The binder covered a broad surface of kinesin light chain from Rotaria: a hydrophobic groove between strands and helices, and an adjoining helical face rich in acidic side chains.

Target sequence: MDGKNSKEAIAHSTTDATASTTASSVAMLRRERMAENYLVIWVDETIDPNNEHCQQILAELRGVVNQINPCTTTVQCVQWLNKSNEETSFVISSGAFGQKLVPDIHEMPKLDAIYIFCTSTEHHEQWAKNWTKIKVHQRLPERHPDEAIAYSNIGDVHRLMGDYEQAISFHRKALNIEEDVQCNPLECATTYINLGETYREMKDYTTALTYYQKGLEICEKKLPKSHPDLAVVYHNLAKLYLSTRQYNMAMKNVQQAVEIAQEKLPSNRPHILEYKETFEKIRKKM

Starting minibinder, 65 residues: RRFYFLNLEDAQRAFFSEAGYSDEDFEAARESGTRRLFLSRLFRRLDPEFLFFFLLFFILFLFFP

Folding the sequences together gives this model.
Amino acid sequence: MDGKNSKEAIAHSTTDATASTTASSVAMLRRERMAENYLVIWVDETIDPNNEHCQQILAELRGVVNQINPCTTTVQCVQWLNKSNEETSFVISSGAFGQKLVPDIHEMPKLDAIYIFCTSTEHHEQWAKNWTKIKVHQRLPERHPDEAIAYSNIGDVHRLMGDYEQAISFHRKALNIEEDVQCNPLECATTYINLGETYREMKDYTTALTYYQKGLEICEKKLPKSHPDLAVVYHNLAKLYLSTRQYNMAMKNVQQAVEIAQEKLPSNRPHILEYKETFEKIRKKM
Amino acid sequence: RRFYFLNLEDAQRAFFSEAGYSDEDFEAARESGTRRLFLSRLFRRLDPEFLFFFLLFFILFLFFP
């Protein structure tokens, strides 16, 4: 049997019809997209392999790309780009070093983009606009609320890749920031629900339910009764109760999700379709 | 396909579009302040190549000095 049937069997074994489609997407992400030969070259004269922060950056990039090559000179960067016969390559550099680097590498045929990171994009936008491959990004300040969003998004992708311990770690980092900066309680609720989804996929249903209930408590207190975010929480609970064969509780929750979505969302949106699919799966079990 | 994001809002708009939602849907969700929960449910539906560039952007956005 080829990979399609194997992927479907793996997705089916995750005990949720919605999860079966999702697990198939995860298998494709881990197997097919990670097998694409993207080469990332991180060039900065300050890179030190003994530095803990540099080690963390390399570890995170190695979890995503097949090849990550740190180097400290333009010559080393060019050598790596010349070896890249079939890979699409990306270069990452600081603003100051990048300004000197870019003229030497921009026209190299396998180089797709150059990421320039800086504290002030205004200083770099004028020279960078002359080079079509350059992407200029302002660095995120520490303990900024957007840092929590970034951690949460990274955590969600790790969950999809099946890296559940990393997913939990990133979602907890998001929660730590959300609690520290005293942001909107609904941000914490979102993180609780994402943790719950991670534990449900790990088949730790007791822990998943605890997190779902923490998130639901906040959402019910802060949101109107027919809010689309509440429908998401009810649908997650329905999937958990389906996985634990509590079909009456599953049906109660999915019906709430469908009712809210039909009232508040245009028809044929992905959420409504997913909720109806879950409803039919529960109905067939009853 | 290649996906490049200027900033957090640009990445979020691209996410909504890839998930099958309109710009009007994004603006309505943006006003609610809670659209992160809405978005988190859509990650599984996205093109794996989009997810690669999305993840790369956030790693760079978060970790690079």
């Amino acid at each position: 049997m080829d990979g399609k049937n194997s992927k479907e069997a793996i997705a089916h074994s995750t005990t949720d019809a919605t999860a079966s489609t999702t697990a198939s997407s995860v298998a494709m992400l881990r197997r097919e997209r990670m097998a694409e030969n993207y080469l990332v070259i991180w060039v900065d004269e300050t890179i030190d392999p003994n530095n803990e922060h540099c080690q963390q950056i390399l570890a995170e990039l190695r979890g995503v790309v097949n090849q990550i090559n740190p180097c400290t000179t333009t010559v080393q960067c060019v050598q790596w780009l010349n070896k890249s016969n079939e890979e699409t390559s990306f270069v990452i550099s600081s603003g100051a070093f990048g300004q000197k680097l870019v003229p030497d590498i921009h026209e190299m045929p396998k180089l797709d983009a150059i990421y320039i990171f800086c504290t002030s994009t205004e200083h770099h936008e004028q020279w960078a606009k002359n080079w079509t491959k350059i992407k200029v990004h302002q660095r995120l300040p520490e303990r900024h609320p957007d840092e929590a969003i970034a951690y949460s998004n990274i955590g969600d992708v790790h969950r999809l890749m099946g890296d559940y311990e990393q997913a939990i770690s990133f979602h907890r980092k998001a929660l730590n920031i959300e609690e520290d900066v005293q942001c909107n309680p609904l941000e914490c609720a979102t993180t609780y629900i994402n943790l719950g989804e991670t534990y449900r996929e790990m088949k730790d249903y007791t822990t998943a339910l605890t997190y779902y209930q923490k998130g639901l408590e906040i959402c019910e207190k802060k949101l109107p009764k027919s809010h689309p975010d509440l429908a998401v929480v009810y649908h997650n609970l329905a999937k958990l109760y389906l996985s634990t064969r509590q079909y009456n509780m599953a049906m109660k929750n999915v019906q709430q999700a469908v009712e809210i979505a039909q009232e508040k969302l245009p028809s044929n949106r992905p959420h409504i379709l997913e909720y109806k699919e879950t409803f039919e799966k529960i109905r067939k079990k009853m | 396909r290649r996906f490049y994001f200027l900033n957090l809002e640009d990445a979020q708009r691209a996410f909504f579009s890839e998930a099958g939602y309109s710009d009007e849907d994004f603006e309505a969700a943006r006003e609610s302040g809670t659209r992160r929960l809405f978005l988190s449910r859509l990650f599984r539906r996205l093109d794996p190549e989009f997810l690669f560039f999305f993840l790369l952007f956030f790693i760079l956005f978060l970790f690079f000095p």

The binder's fourth helix laid leucines and phenylalanines in the groove, while its third helix presented arginines to the acidic face. All structures and binding outcomes described here were predicted by computation, and none was measured.

## Mutant 1: F61L

F61L ranked higher than the starting design and became the baseline. In the fourth helix, binder Phe61 had rested against target Leu140. Leucine kept that contact, added packing on target His137 and formed a backbone-to-backbone hydrogen bond with Leu140. The smaller side chain may have let the end of the helix settle more comfortably.

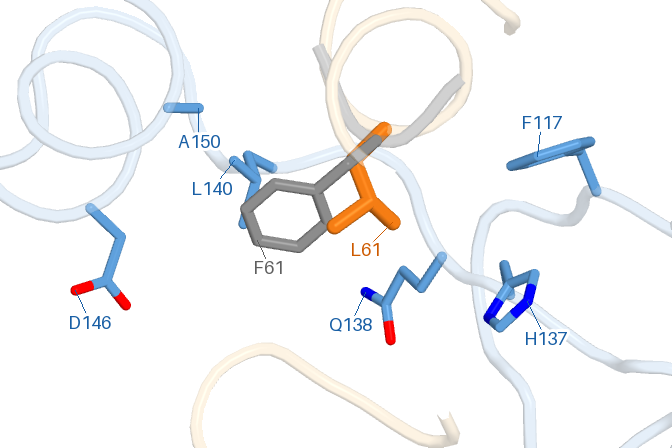
F61L near target His137 and Leu140, with the old side chain gray, the new one orange and target residues blue. Throughout, dashed lines are the polar contacts of just the one model drawn; some don't hold up in repeat predictions, and the text doesn't count them.

## Mutant 2: F5K/F53Y/F64G

F5K/F53Y/F64G ranked far lower than the baseline. Binder Phe64, just past the fourth helix, had nestled among target Trp42, Ile57, Leu61, Ile92 and Phe117; glycine offered only a backbone hydrogen bond to target Arg139. Binder Lys5 gained a salt bridge to target Glu125, while binder Tyr53 kept target Phe90 but lost Tyr38. Emptying the hydrophobic pocket was a plausible cause, though F64G was not tested alone.

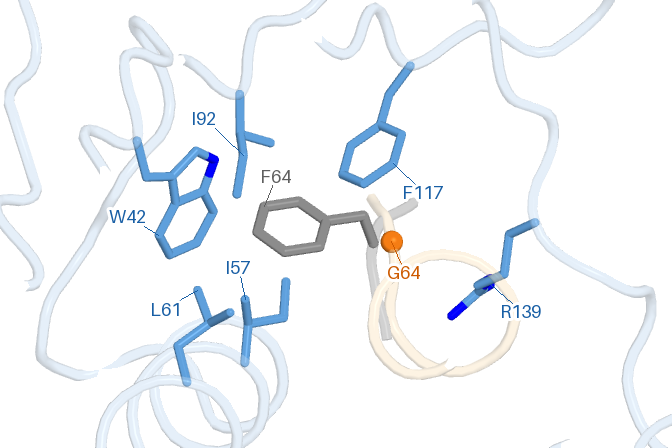
F64G among target Trp42, Ile57, Leu61, Ile92 and Phe117.

## Mutant 3: F5Y

With F5Y alone, the design ranked far lower. Binder Phe5, in the N-terminal loop, had only grazed target His137, and tyrosine made a backbone hydrogen bond to it. Nearby, binder Arg2 lost its contacts with target Thr88 and its packing on Asp112. These modest shifts did not explain so large a drop.

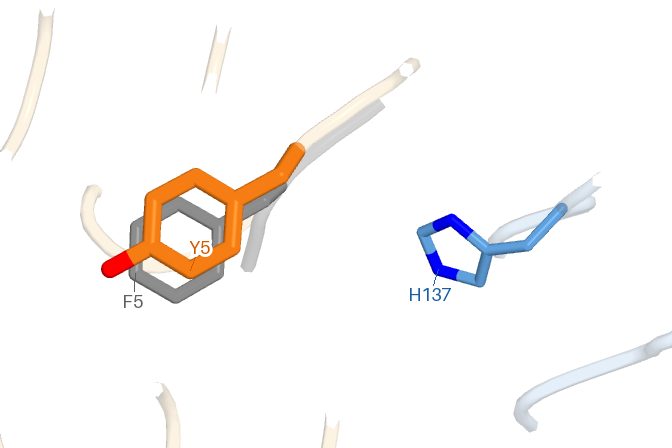
F5Y beside target His137.

## Mutant 4: F5A/R35E/L46M

The combination F5A/R35E/L46M ranked lower. In the third helix, binder Arg35 had lightly touched target Asp229, whereas glutamate sat near target Glu187, where like charges may have repelled. Binder Ala5 gained a backbone hydrogen bond to target His137, and binder Met46, like the leucine before it, hardly reached target Arg30. The three effects could not be separated.

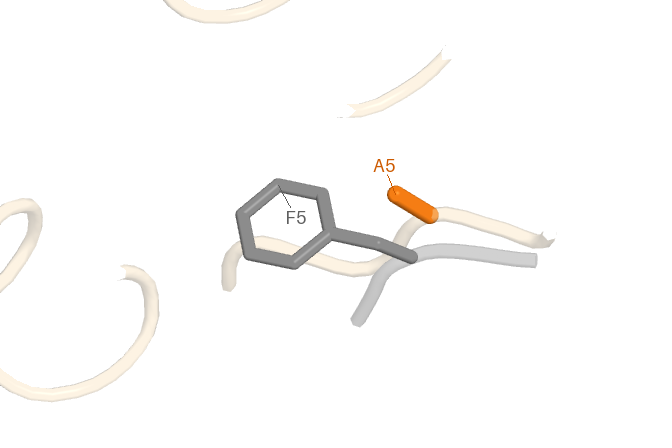
F5A, with no target residue near enough to be drawn.

## Mutant 5: F5A/F38M/L62H

F5A/F38M/L62H ranked far lower, and the binder could not be placed reliably on the target. In the baseline, binder Phe38 had lain against target Pro228, Leu265 and His271, and binder Leu62 against target Glu147, Ala150 and Tyr151; binder Phe5 made little contact. A polar histidine may have suited the leucine's site poorly, but there were no dependable new contacts to support that inference.

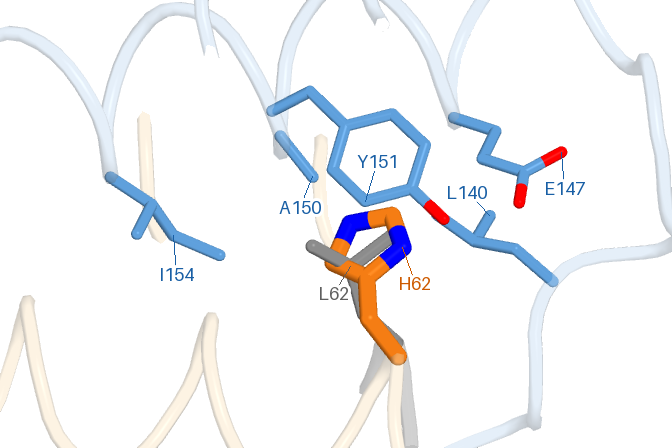
L62H with target Glu147, Ala150 and Tyr151.

## Mutant 6: L61M

L61M left the ranking about the same, so leucine stayed. Binder Met61 reproduced the packing on target His137 and Leu140 and the backbone hydrogen bond with Leu140. A flexible hydrophobic side chain of similar size apparently served equally well.

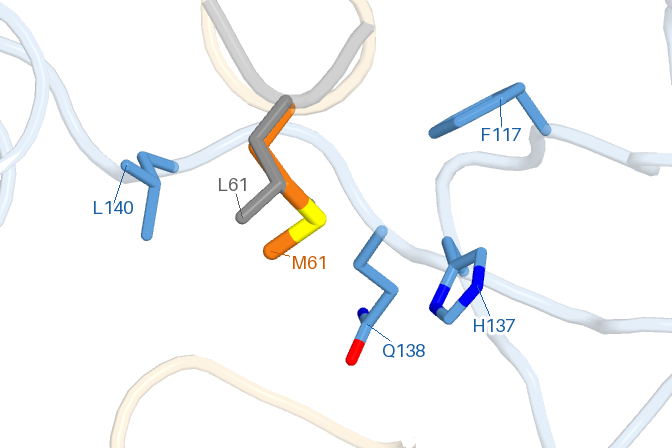
L61M beside target Phe117, His137 and Leu140.

## Mutant 7: F38I

The F38I mutant ranked roughly level with the baseline and was not kept. Binder Ile38, in the third helix, merely brushed target Asp229, giving up the ring's packing on target Pro228, Leu265 and His271. Binder Phe5 and Leu6 meanwhile gained backbone hydrogen bonds to target His137. Either the ring contributed little or those gains offset its loss.

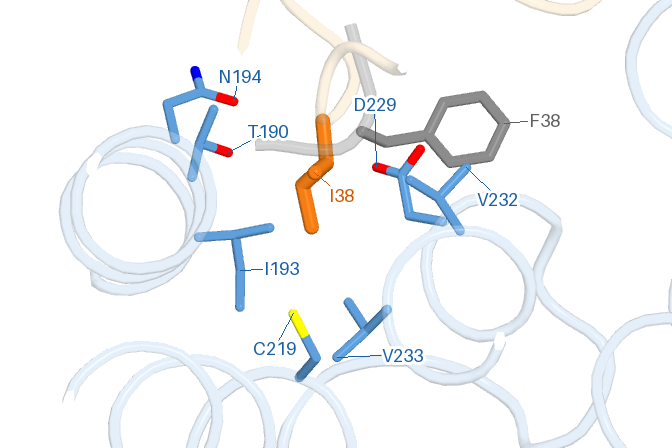
F38I near target Asp229 and Val232, with the old binder overlaid on the new pose.

## Mutant 8: L61Y

L61Y ranked lower. Binder Tyr61 kept the backbone hydrogen bond and packing with target Leu140, and traded target His137 for Gln138, Arg139 and Ala150. Binder Arg2 also lost packing on target Thr88 and Asp112. Since both phenylalanine and tyrosine trailed leucine while methionine matched it, this position seemed to prefer a nonaromatic side chain, even when a ring reached more of the target.

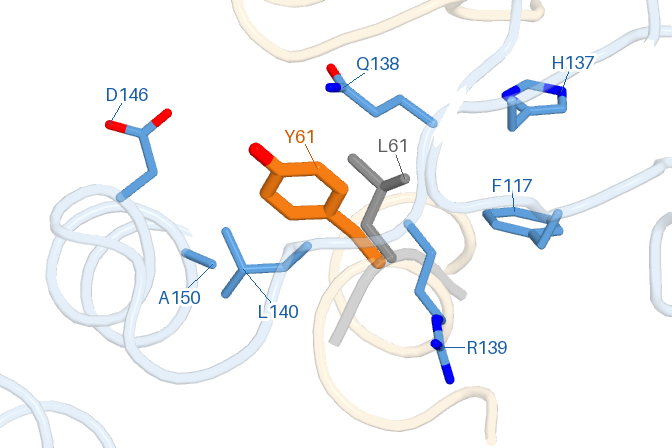
L61Y among target Gln138, Arg139, Leu140 and Ala150.

## Mutant 9: R2E/Y4F/L37R

Together, R2E/Y4F/L37R ranked lower. Reversing the charge of binder Arg2 removed its salt bridge to target Asp112, and binder Phe4 lacked the tyrosine's hydrogen bond to that same aspartate. In the third helix, binder Arg37 formed a salt bridge with target Asp229 but gave up leucine's packing on target Thr190 and Ile193. Any of these losses could have outweighed the new charge pair.

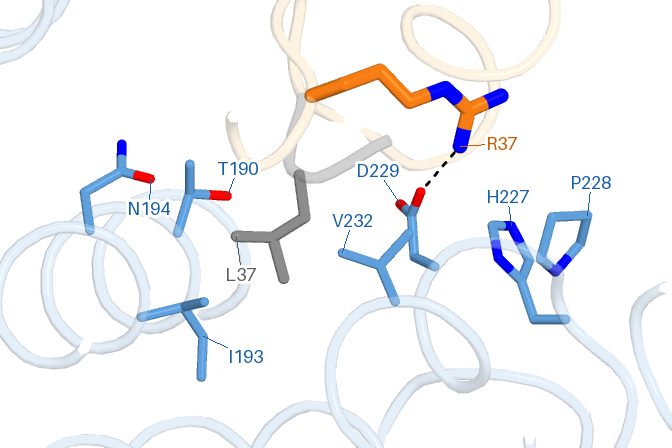
L37R near target Thr190, Ile193 and Asp229.

## Mutant 10: L6F

A lower ranking followed the single change L6F. Leucine and phenylalanine at this binder loop position both only skimmed target His137, so the larger ring found no new packing. Binder Arg2 let go of target Thr88, but the contacts offered no clear explanation.

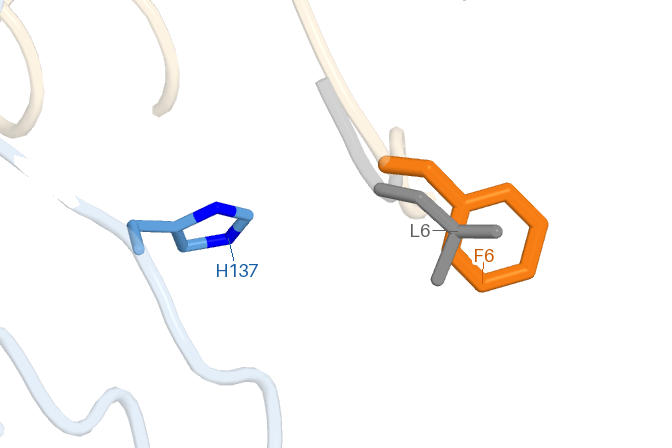
L6F beside target His137.

## Mutant 11: F54M

F54M ranked lower than the baseline. Binder Phe54, in the fourth helix, had pressed against target Asn153, whereas methionine made only glancing contact with target Val157. Binder Arg2 and Tyr4 also lost target Thr88 and Phe90, respectively. The flat, rigid ring may have covered this helical surface better than a flexible chain could.

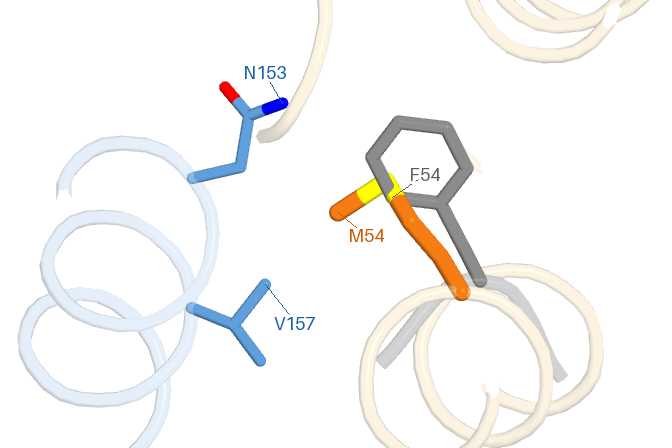
F54M with target Asn153 and Val157.

## Mutant 12: F5W/E49K/L55A

The design carrying F5W/E49K/L55A ranked lower. In the fourth helix, binder Leu55 had touched target Val64, Ile154 and Val157, and alanine no longer reached Ile154. Binder Lys49 leaned on target Tyr38 where glutamate had hydrogen-bonded to it, and binder Trp5 remained peripheral. An underfilled groove or the missing hydrogen bond could have contributed.

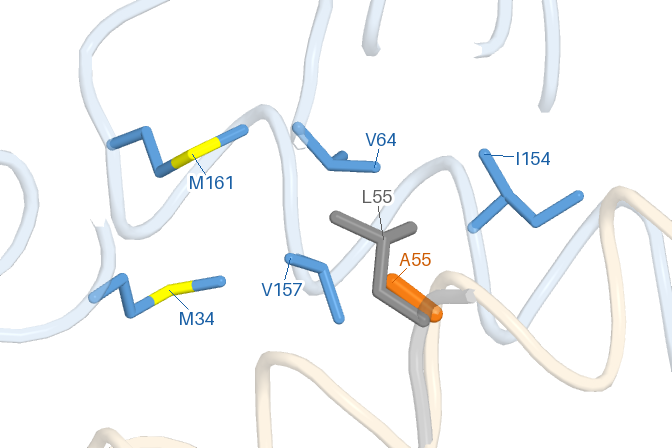
L55A among target Val64, Ile154 and Val157.

## Mutant 13: L6R/F53E/L55Y

L6R/F53E/L55Y ranked higher, and all three changes joined F61L in the baseline. Binder Phe53 had packed against target Tyr38 and Phe90; glutamate instead made a hydrogen bond to target Tyr115 and a salt bridge to Lys135. Binder Tyr55 preserved leucine's contacts with target Val64, Ile154 and Val157 and added hydrogen bonds to target Glu60, including its backbone. Binder Arg6 had no stable partner, although the surrounding loop gained hydrogen bonds along target Lys135 to His137. Satisfying polar groups beside the hydrophobic groove probably helped, but no single change could be credited.

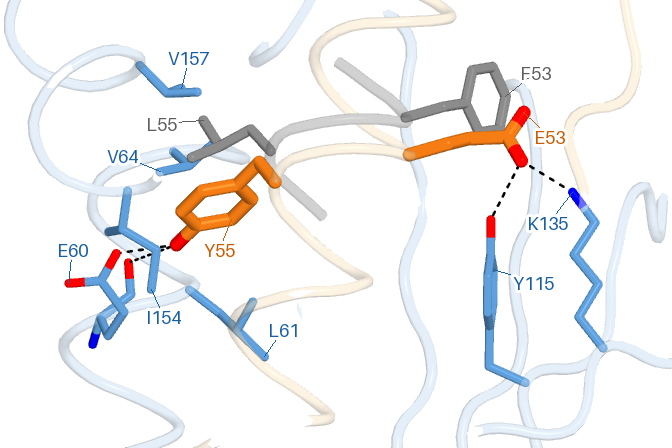
L55Y and F53E with target Glu60, Val64, Tyr115 and Lys135.

## Mutant 14: R36G/L37Q/L60I

Against the new baseline, R36G/L37Q/L60I ranked lower, and the binder shifted on the target. Glycine erased binder Arg36's salt bridges to target Glu178 and Glu187 and its hydrogen bonds to Ser152 and Thr191. Binder Gln37 retained target Thr190 but lost Ile193, Asp229 and Val232, while binder Ile60 exchanged target Phe117 for Ile92. Poorer anchoring of the third helix was a likely cause, though no change was isolated.

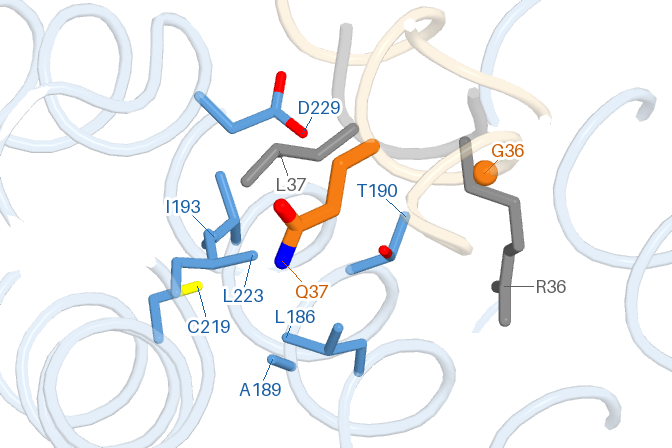
L37Q and R36G near target Thr190, Ile193 and Asp229.

## Mutant 15: F58L

F58L made little difference to the ranking and was not carried forward. In the fourth helix, binder Leu58 met target Ala150, Asn153 and Ile154 just as phenylalanine had, suggesting that this site did not need a ring.

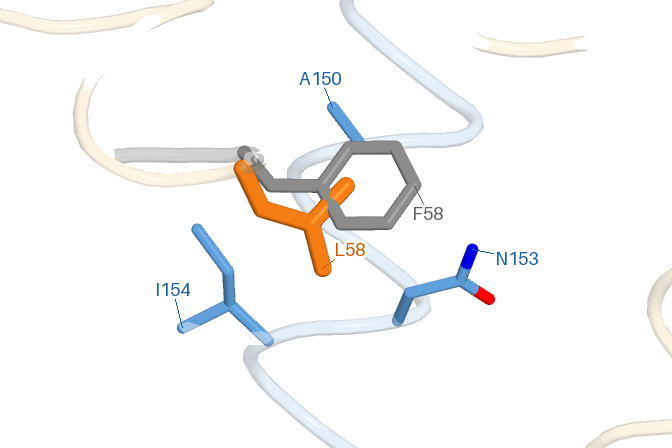
F58L against target Ala150, Asn153 and Ile154.

## The resulting design

Mutant 13 was the best overall. It carried L6R/F53E/L55Y/F61L, ranked higher than the starting design and had a confidently predicted interface.

Final sequence: RRFYFRNLEDAQRAFFSEAGYSDEDFEAARESGTRRLFLSRLFRRLDPEFLFEFYLFFILLLFFP

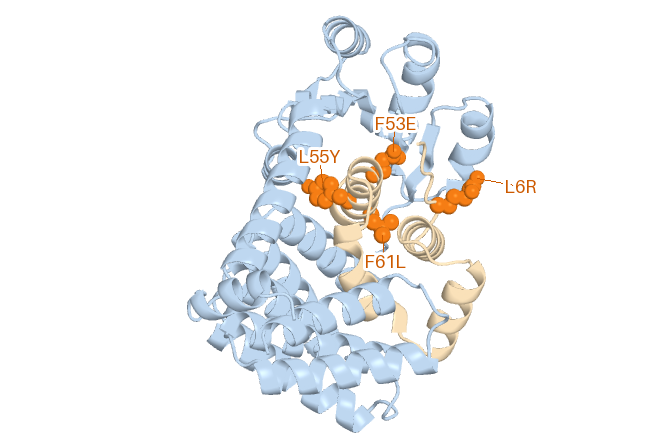
The whole final complex, with the target pale blue, the binder pale orange and the side chains from L6R/F53E/L55Y/F61L as orange spheres.

## What this target wants from a binder

In the groove, the predictions favored a largely hydrophobic fourth helix. Single changes supported leucine or methionine over an aromatic ring at binder position 61, phenylalanine over methionine at 54, and either phenylalanine or leucine at 58. Combined changes suggested, less firmly, keeping binder Leu62 and the pocket-filling Phe64, and pairing binder Glu53 with target Tyr115 and Lys135 and binder Tyr55 with target Glu60.

Outside the groove, the favored designs kept binder Arg36 against target Glu178 and Glu187, a hydrophobic Leu37 next to it on the binder, and binder Arg2 against target Asp112, again on the evidence of combined changes. Designs that stripped these side chains, reversed their charge or made the hydrophobic anchors at binder positions 37 and 62 polar ranked lower. The predictions also argued against adding aromatic bulk at binder positions 5 and 6, where it found no new packing.